# Varying an antibody against a KTSC domain protein

The target is a KTSC domain-containing protein from Methanoculleus.

Target (residues unprefixed): MQRTAVTSAVIESIGYDRGSRALEIAFVDGWVVQYYQVPSTVYQDLVETMPPDPYFYGMIEGQYPSSPVKEAYR

Starting antibody Fv (heavy chain H:, light chain L:, each numbered sequentially): VH: EVQLQESGPSLVKPSQTLSLTCSVTGDSVTSRVWSWIRKFPGNKLEYMGYIFSTGFIYYHPSLKSRISITRDTSKNQYYLQLNSVTTEDTATYYCASARGEVWGAGTTVTVSS VL: DIVLTQSPATLSVTPGDSVSLSCRASQSVSTNLHWYQQKSHESPRLLIKYASTLESGIPSRFSGSGSGTDFTLSINSVETEDFGMYFCQQGYDSPVTFGGGTKLEIK

Co-folded model of the target and the binder:
Amino acid sequence: MQRTAVTSAVIESIGYDRGSRALEIAFVDGWVVQYYQVPSTVYQDLVETMPPDPYFYGMIEGQYPSSPVKEAYR
Amino acid sequence: EVQLQESGPSLVKPSQTLSLTCSVTGDSVTSRVWSWIRKFPGNKLEYMGYIFSTGFIYYHPSLKSRISITRDTSKNQYYLQLNSVTTEDTATYYCASARGEVWGAGTTVTVSS
Amino acid sequence: DIVLTQSPATLSVTPGDSVSLSCRASQSVSTNLHWYQQKSHESPRLLIKYASTLESGIPSRFSGSGSGTDFTLSINSVETEDFGMYFCQQGYDSPVTFGGGTKLEIK
Repeated sequence: MQRTAVTSAVIESIGYDRGSRALEIAFVDGWVVQYYQVPSTVYQDLVETMPPDPYFYGMIEGQYPSSPVKEAYR
Repeated sequence: EVQLQESGPSLVKPSQTLSLTCSVTGDSVTSRVWSWIRKFPGNKLEYMGYIFSTGFIYYHPSLKSRISITRDTSKNQYYLQLNSVTTEDTATYYCASARGEVWGAGTTVTVSS
Repeated sequence: DIVLTQSPATLSVTPGDSVSLSCRASQSVSTNLHWYQQKSHESPRLLIKYASTLESGIPSRFSGSGSGTDFTLSINSVETEDFGMYFCQQGYDSPVTFGGGTKLEIK
């Protein structure tokens, strides 16, 4: 998924696919996680502030089905 | 052409509650993330908190015990309350979009006996 | 909290001069560093986002550079409308913080 850099202490980049309602977050620690069934309004709020971290912890972490798409490697 | 305008008292006594209103025109108070920011004497700027389109609210940790941000969608306004003010809360208060693209004109609030 | 130190505190210049303003962060903020202008009796105005990206409507004589801890705002050929305060702001870690400002004034 194509991502836009947001660059924070926790989050490196964020992407969203309106068709699948999938949110993808690349974290600073190297993990990439997809979150499913994410409304576009949640994505818009997440990217509208700097940093996105407080919103991520308050509204996204643990609130949506998710799976890693990239684990730590090499 | 989004416009923001702060309103409220210019003088507040210590220990009282500072209450400000931001009137939003040209956009909905629920369509983006809005913030309160203050500028102290000596040019120090501080983000106080944000109200998100989904209703989530973030407060600056140093203010969390005494700040409240709310909104009224029917009036297209959002509000700041700061409890138990001291002279150190004397500042120019701004409403702005969270990314800093649009700012109100600012309102100067003096906390004095 | 991340401390942003701006230098110099004051720059006195003649219109037409080119200048550079410094912002130094107490820890890396990567490229999440933004620049604002505030003229007398006006609200702050966003100039540069993410270290080097010019905000829409901002004259091309403004530019930004840097990453990590050291950042520069450059003004090529200062115009009379450019005098005022300049602030850097980091958005990397909460709470977001501003520098103390640099005053650009006419010599």

All structures and binding effects here are computed estimates, not measurements.

## 1. H:S53K and L:N32M

H:Ser53 hydrogen-bonds to the target's Asp45, and L:Asn32 to the backbone of Val6 and Thr7. Does this variant bind more strongly than the starting design, our first incumbent?

Prediction: No, more weakly. Lysine forms a salt bridge with Glu48, and methionine touches Thr7 and Met50. These gains apparently cannot repay the lost side-chain hydrogen bonds.

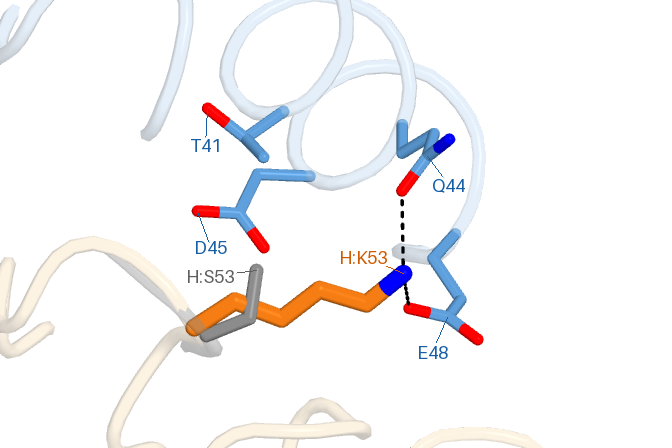
H:S53K near Asp45 and Glu48, with the old side chain gray, the new one orange and target residues blue. Dashes in these pictures mark polar contacts in a single prediction; some don't hold up in repeat predictions, and the text doesn't count them.

## 2. H:Y50F and L:Y92P

H:Tyr50 grazes Met50. L:Tyr92 lies along Thr7, Ser8 and Ala9, making a backbone hydrogen bond with Ala9. Does binding drop with these substitutions?

Prediction: Yes, sharply, and no reliable complex emerges. Proline removes the aromatic ring and constrains the backbone, making it the likelier culprit.

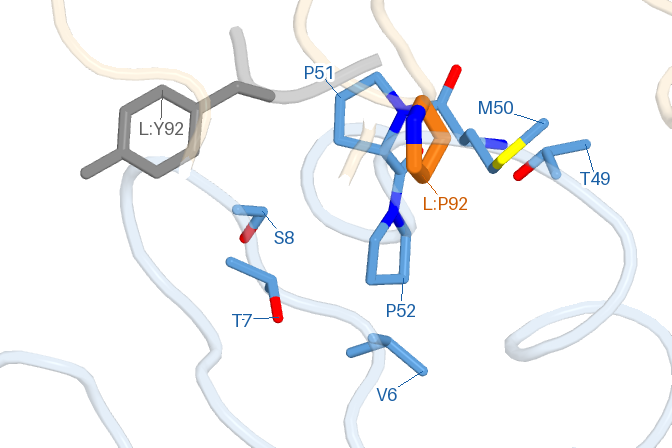
L:Y92P, laid onto the earlier pose, near Thr7, Ser8 and Pro51.

## 3. H:T54S and H:F56N

In CDR-H2, H:Thr54 touches Thr41 and Val42 and hydrogen-bonds to Asp45 and Tyr55. H:Phe56 covers Pro54, Tyr55, Gly58 and Met59. Would these substitutions compromise the antibody's hold?

Prediction: Yes, severely, leaving its placement uncertain. Both remove nonpolar surface that probably fits against this helical patch.

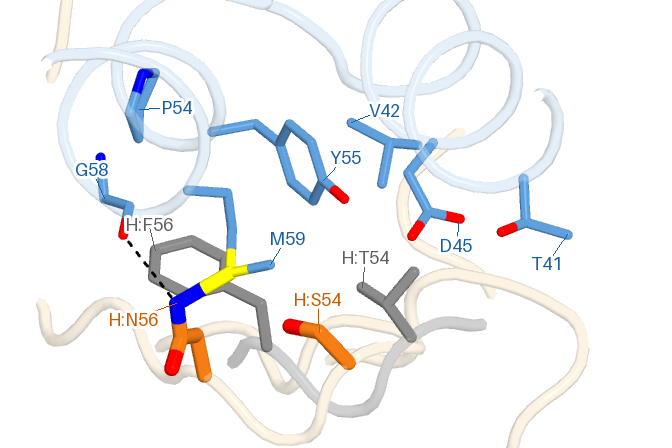
H:T54S and H:F56N beside Val42, Asp45, Tyr55 and Met59.

## 4. L:N32Y and L:G91K

L:Asn32 bonds to the backbone of Val6 and Thr7, while L:Gly91 skims Thr7, Met50 and Pro51. Would this pair hurt binding?

Prediction: Yes, badly, with no dependable binding geometry. Two larger side chains may overcrowd the space between these target loops.

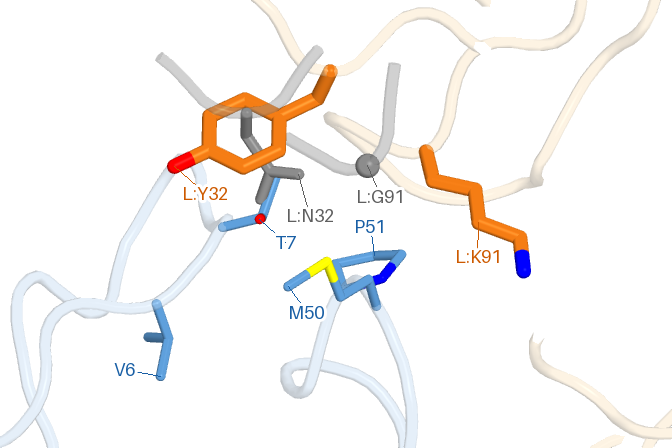
L:N32Y and L:G91K near Val6, Thr7, Met50 and Pro51.

## 5. H:F52R and H:S53R

H:Phe52 rests against Asp45, Thr49 and Tyr55, and H:Ser53 bonds to Asp45. Does the variant retain, exceed or fall short of the incumbent's binding?

Prediction: It falls far short and cannot be placed reliably. Although the surface is acidic, long cationic chains probably cannot replace a fitted ring and a short hydrogen bond donor.

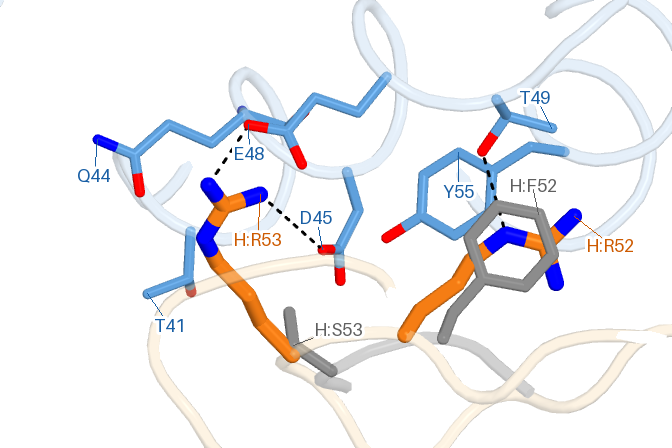
H:F52R and H:S53R near Asp45, Glu48, Thr49 and Tyr55.

## 6. H:F56L and L:G91R

H:Phe56 covers the patch around Tyr55, and L:Gly91 sits just within reach of Met50 and Pro51. Is this variant a stronger binder than the incumbent?

Prediction: No, much weaker, with an uncertain arrangement. Leucine lacks the flat ring and arginine may not fit, so either could be responsible.

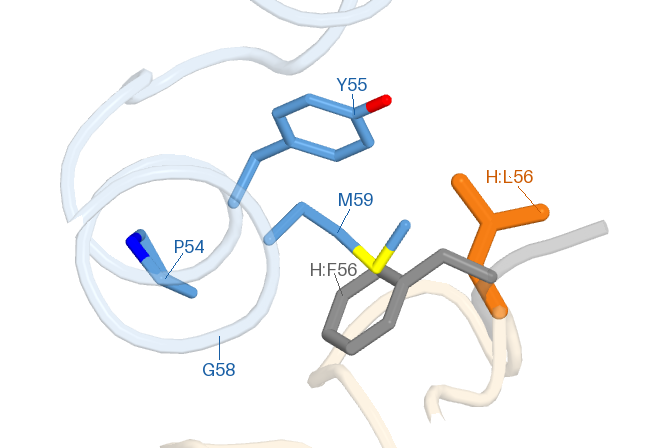
H:F56L beside Pro54, Tyr55, Gly58 and Met59.

## 7. H:V33I and L:D93E

H:Val33 touches Asp45, Glu48 and Thr49. L:Asp93 touches Ala9 and lies near the similarly charged Asp53. Does binding drop here?

Prediction: No, it rises, and this variant becomes the incumbent. Isoleucine keeps the Glu48 and Thr49 contacts, while glutamate only brushes Ala9 and Pro51. Less repulsion from Asp53 may help. Elsewhere, L:Asn32 reaches Met50, H:Phe56 leaves Pro54, and H:Arg99 loosens from Val47 and Glu48.

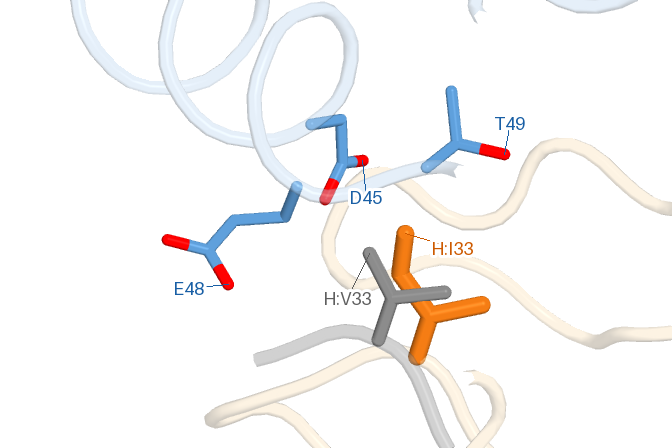
H:V33I near Asp45, Glu48 and Thr49.

## 8. H:I33R and H:Y58M

H:Ile33 sits against Glu48 and Thr49, and H:Tyr58 against Pro54. Would these substitutions compromise the hold?

Prediction: Yes, greatly, and no trustworthy complex forms. Arginine may be too long despite the nearby acids, and methionine gives up a ring suited to stacking on proline.

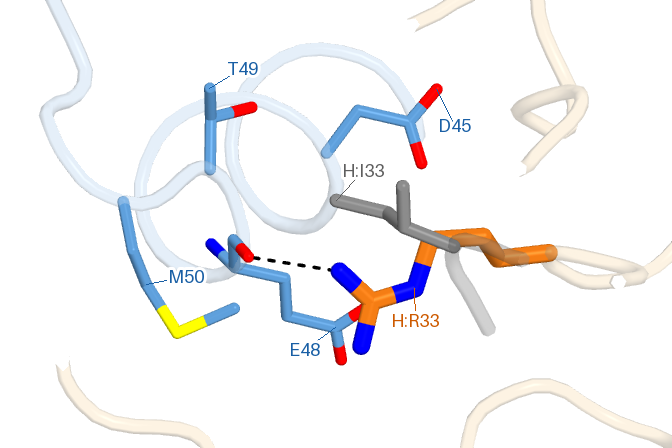
H:I33R near Asp45, Glu48, Thr49 and Met50.

## 9. H:F56N and L:G91A

H:Phe56 now contacts Tyr55, Gly58 and Met59, while L:Gly91 lightly meets Thr7, Met50 and Pro51. Would this pair hurt binding?

Prediction: Yes, heavily, again leaving the placement unresolved. Polar asparagine seems ill suited to this patch, though even alanine's methyl could crowd L:91.

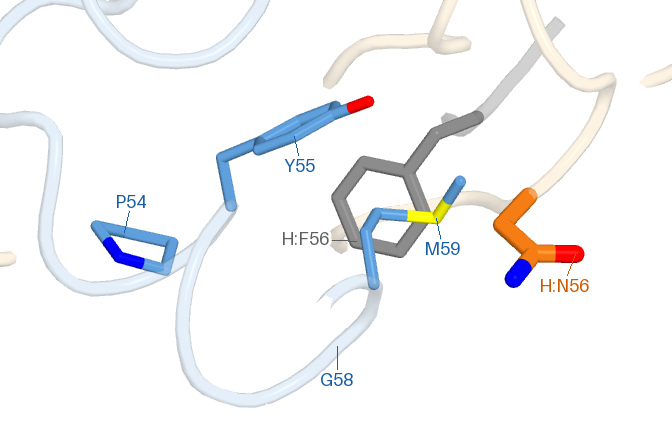
H:F56N beside Pro54, Tyr55, Gly58 and Met59.

## 10. H:T54S and H:R99M

H:Thr54 both nestles against the Thr41–Asp45 helix and forms hydrogen bonds. H:Arg99 grazes Val47, Glu48 and Met50. Does the variant retain, exceed or fall short of the incumbent's binding?

Prediction: It falls far short. Serine keeps the bonds to Asp45 and Tyr55 but loses the packing, suggesting that threonine's methyl matters. Methionine contacts Met50 but removes a positive charge near Glu48, another possible cost.

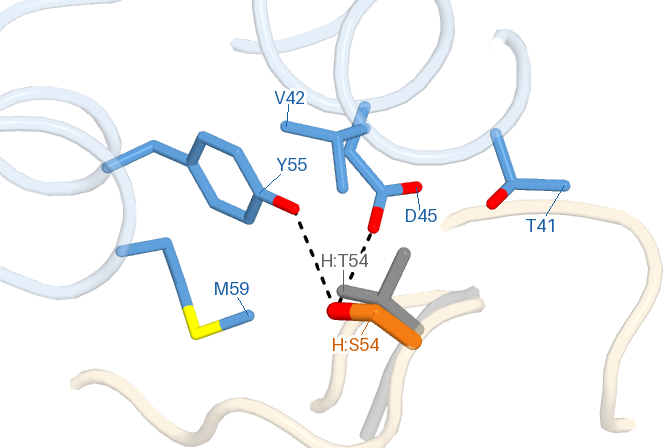
H:T54S among Thr41, Val42, Asp45, Tyr55 and Met59.

## 11. H:F56I and L:Y92E

H:Phe56 lies over Tyr55, Gly58 and Met59, and L:Tyr92 along Thr7 to Ala9. Is this variant stronger than the incumbent?

Prediction: No, far weaker, without a credible binding position. Two contact rings disappear together, and glutamate adds negative charge facing an acidic target.

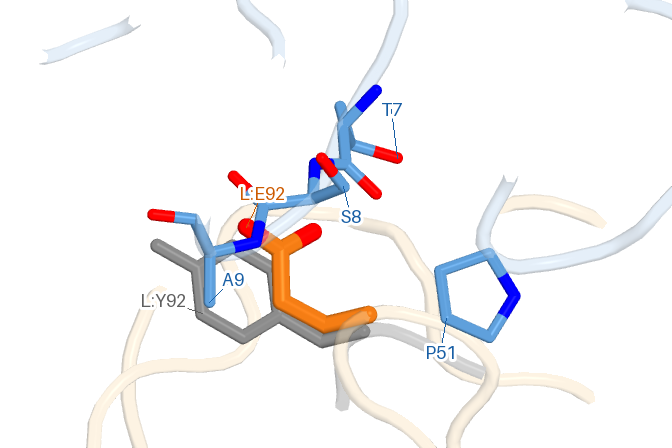
L:Y92E, laid onto the earlier pose, near Thr7, Ser8, Ala9 and Pro51.

## 12. L:T31N and L:Y92N

L:Thr31 just reaches Thr7, while L:Tyr92 spans Thr7 to Ala9. Does binding drop with two asparagines?

Prediction: Yes, it drops. L:Asn31 gains a hydrogen bond to Thr7, but L:Asn32 loses one. L:Asn92 keeps the Ala9 backbone bond yet packs only against Ser8, so reduced coverage is a plausible cause.

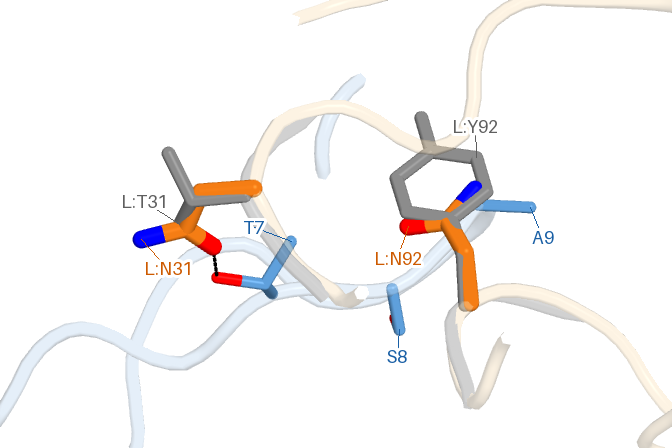
L:T31N and L:Y92N beside Thr7, Ser8 and Ala9.

## 13. L:Y50W and L:Y92N

L:Tyr50, in CDR-L2, leans on Met50, and L:Tyr92 lines the Thr7–Ala9 loop. Would these substitutions compromise the hold?

Prediction: Yes, substantially. Tryptophan reaches both Thr7 and Met50, but L:Asn92 retains only Ser8. The bonds from L:92 to Ala9 and L:Asn32 to Thr7 vanish, perhaps because the larger ring shifts the loop.

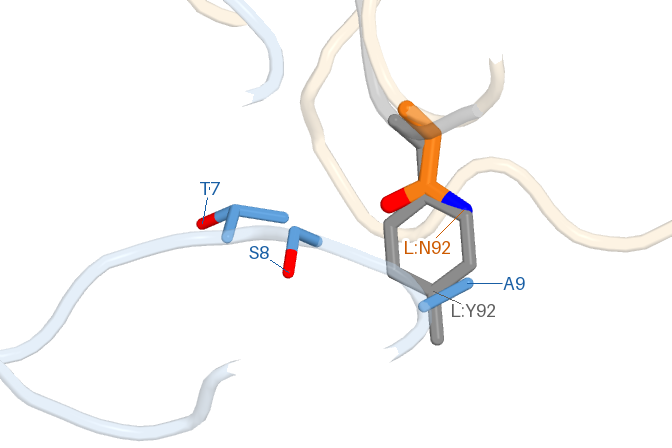
L:Y92N beside Thr7, Ser8 and Ala9.

## 14. H:A98N and L:Y92F

H:Ala98, in CDR-H3, has no consistent target contact, whereas L:Tyr92 engages Thr7 to Ala9. Would this pair hurt binding?

Prediction: No, it helps, giving a new incumbent. Phenylalanine preserves tyrosine's contacts, so the hydroxyl looks dispensable. Asparagine edges toward Glu48, Thr49 and Met50, and H:Arg99 regains a bond to Val47's backbone. Either substitution could explain the gain.

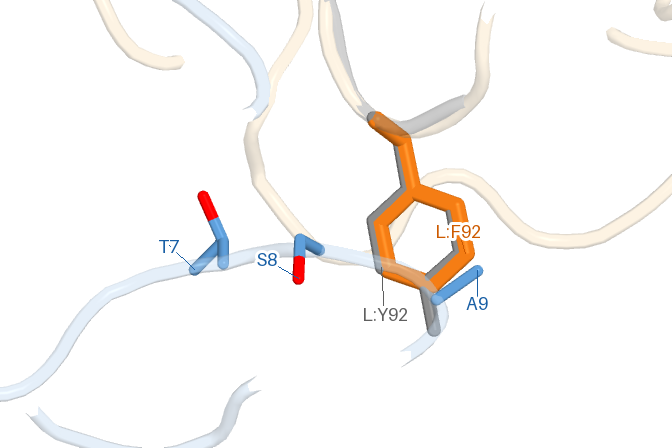
L:Y92F beside Thr7, Ser8 and Ala9.

## 15. H:N98Q and L:S30R

H:Asn98 only brushes Glu48 to Met50, and L:Ser30 only brushes Thr7. Does the variant retain, exceed or fall short of the incumbent's binding?

Prediction: It exceeds it and becomes the incumbent. Glutamine hydrogen-bonds to Thr49 and Met50's backbone, while arginine contacts Thr7 and forms a salt bridge with Glu12. The longer reach of both apparently outweighs lost bonds from H:Arg99 to Val47 and L:Asn32 to Thr7.

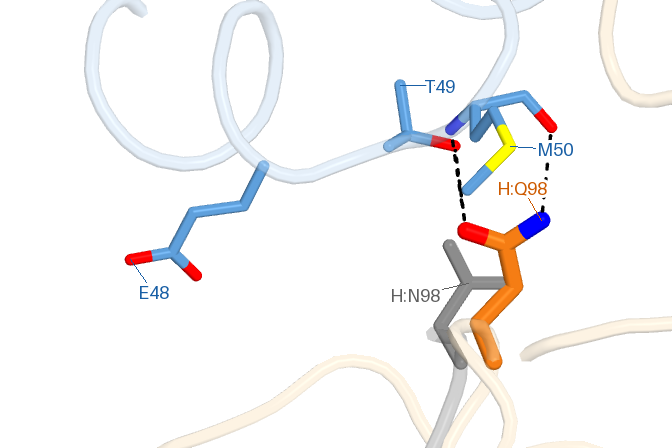
H:N98Q near Glu48, Thr49 and Met50.

## 16. H:T54S and L:F92L

H:Thr54 fits against Thr41, Val42 and Asp45, and L:Phe92 against Thr7 to Ala9. Is this variant stronger than the incumbent?

Prediction: No, weaker. Serine again keeps its hydrogen bonds but loses its packing. Leucine touches Thr7 and Ser8 but loses Ala9, including the backbone bond. Both losses may contribute.

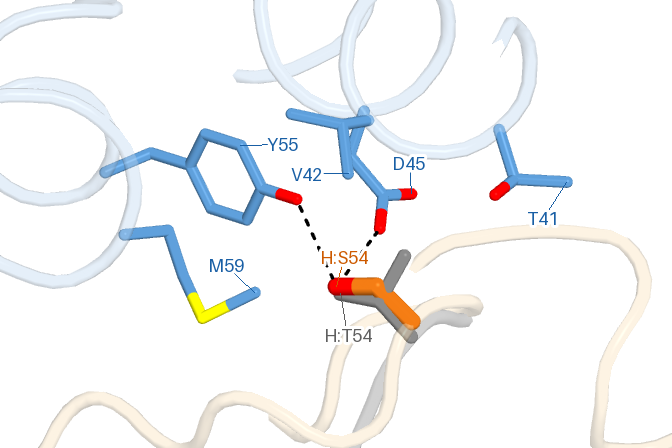
H:T54S among Thr41, Val42, Asp45, Tyr55 and Met59.

## The resulting design

Variant 15 is the best overall, with a confidently modelled interface and much better predicted binding than the start. It carries H:V33I, H:A98Q, L:S30R, L:Y92F and L:D93E.

Final sequence: VH: EVQLQESGPSLVKPSQTLSLTCSVTGDSVTSRIWSWIRKFPGNKLEYMGYIFSTGFIYYHPSLKSRISITRDTSKNQYYLQLNSVTTEDTATYYCASQRGEVWGAGTTVTVSS VL: DIVLTQSPATLSVTPGDSVSLSCRASQSVRTNLHWYQQKSHESPRLLIKYASTLESGIPSRFSGSGSGTDFTLSINSVETEDFGMYFCQQGFESPVTFGGGTKLEIK

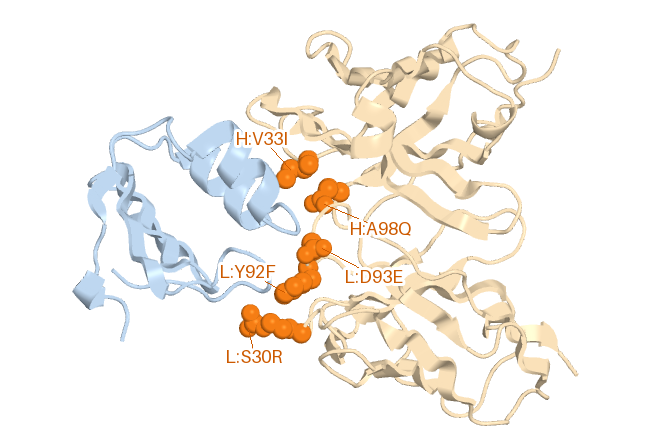
The final complex, with the target pale blue, the antibody pale orange and side chains differing from the start as orange spheres.

## What this target wants

Substitutions came in pairs, so individual preferences are inferences. Against the target's helices, the predictions favor keeping CDR-H2 intact: aromatic rings at H:52, H:56 and H:58, serine at H:53 for Asp45, and threonine at H:54 for both packing and hydrogen bonding.

Around Thr49 and Met50, they favor a compact hydrophobic residue at H:33 and glutamine's reach at H:98, with L:His34 and L:Tyr50 against Met50. Along the Thr7–Ala9 loop, they favor asparagine at L:32, an aromatic at L:92 that preserves the Ala9 backbone bond, and arginine at L:30 to reach Glu12.

They disfavor enlarging L:Gly91, removing contact rings, placing aspartate close to Asp53, and putting long cationic side chains at H:33, H:52 or H:53 simply because acids lie nearby.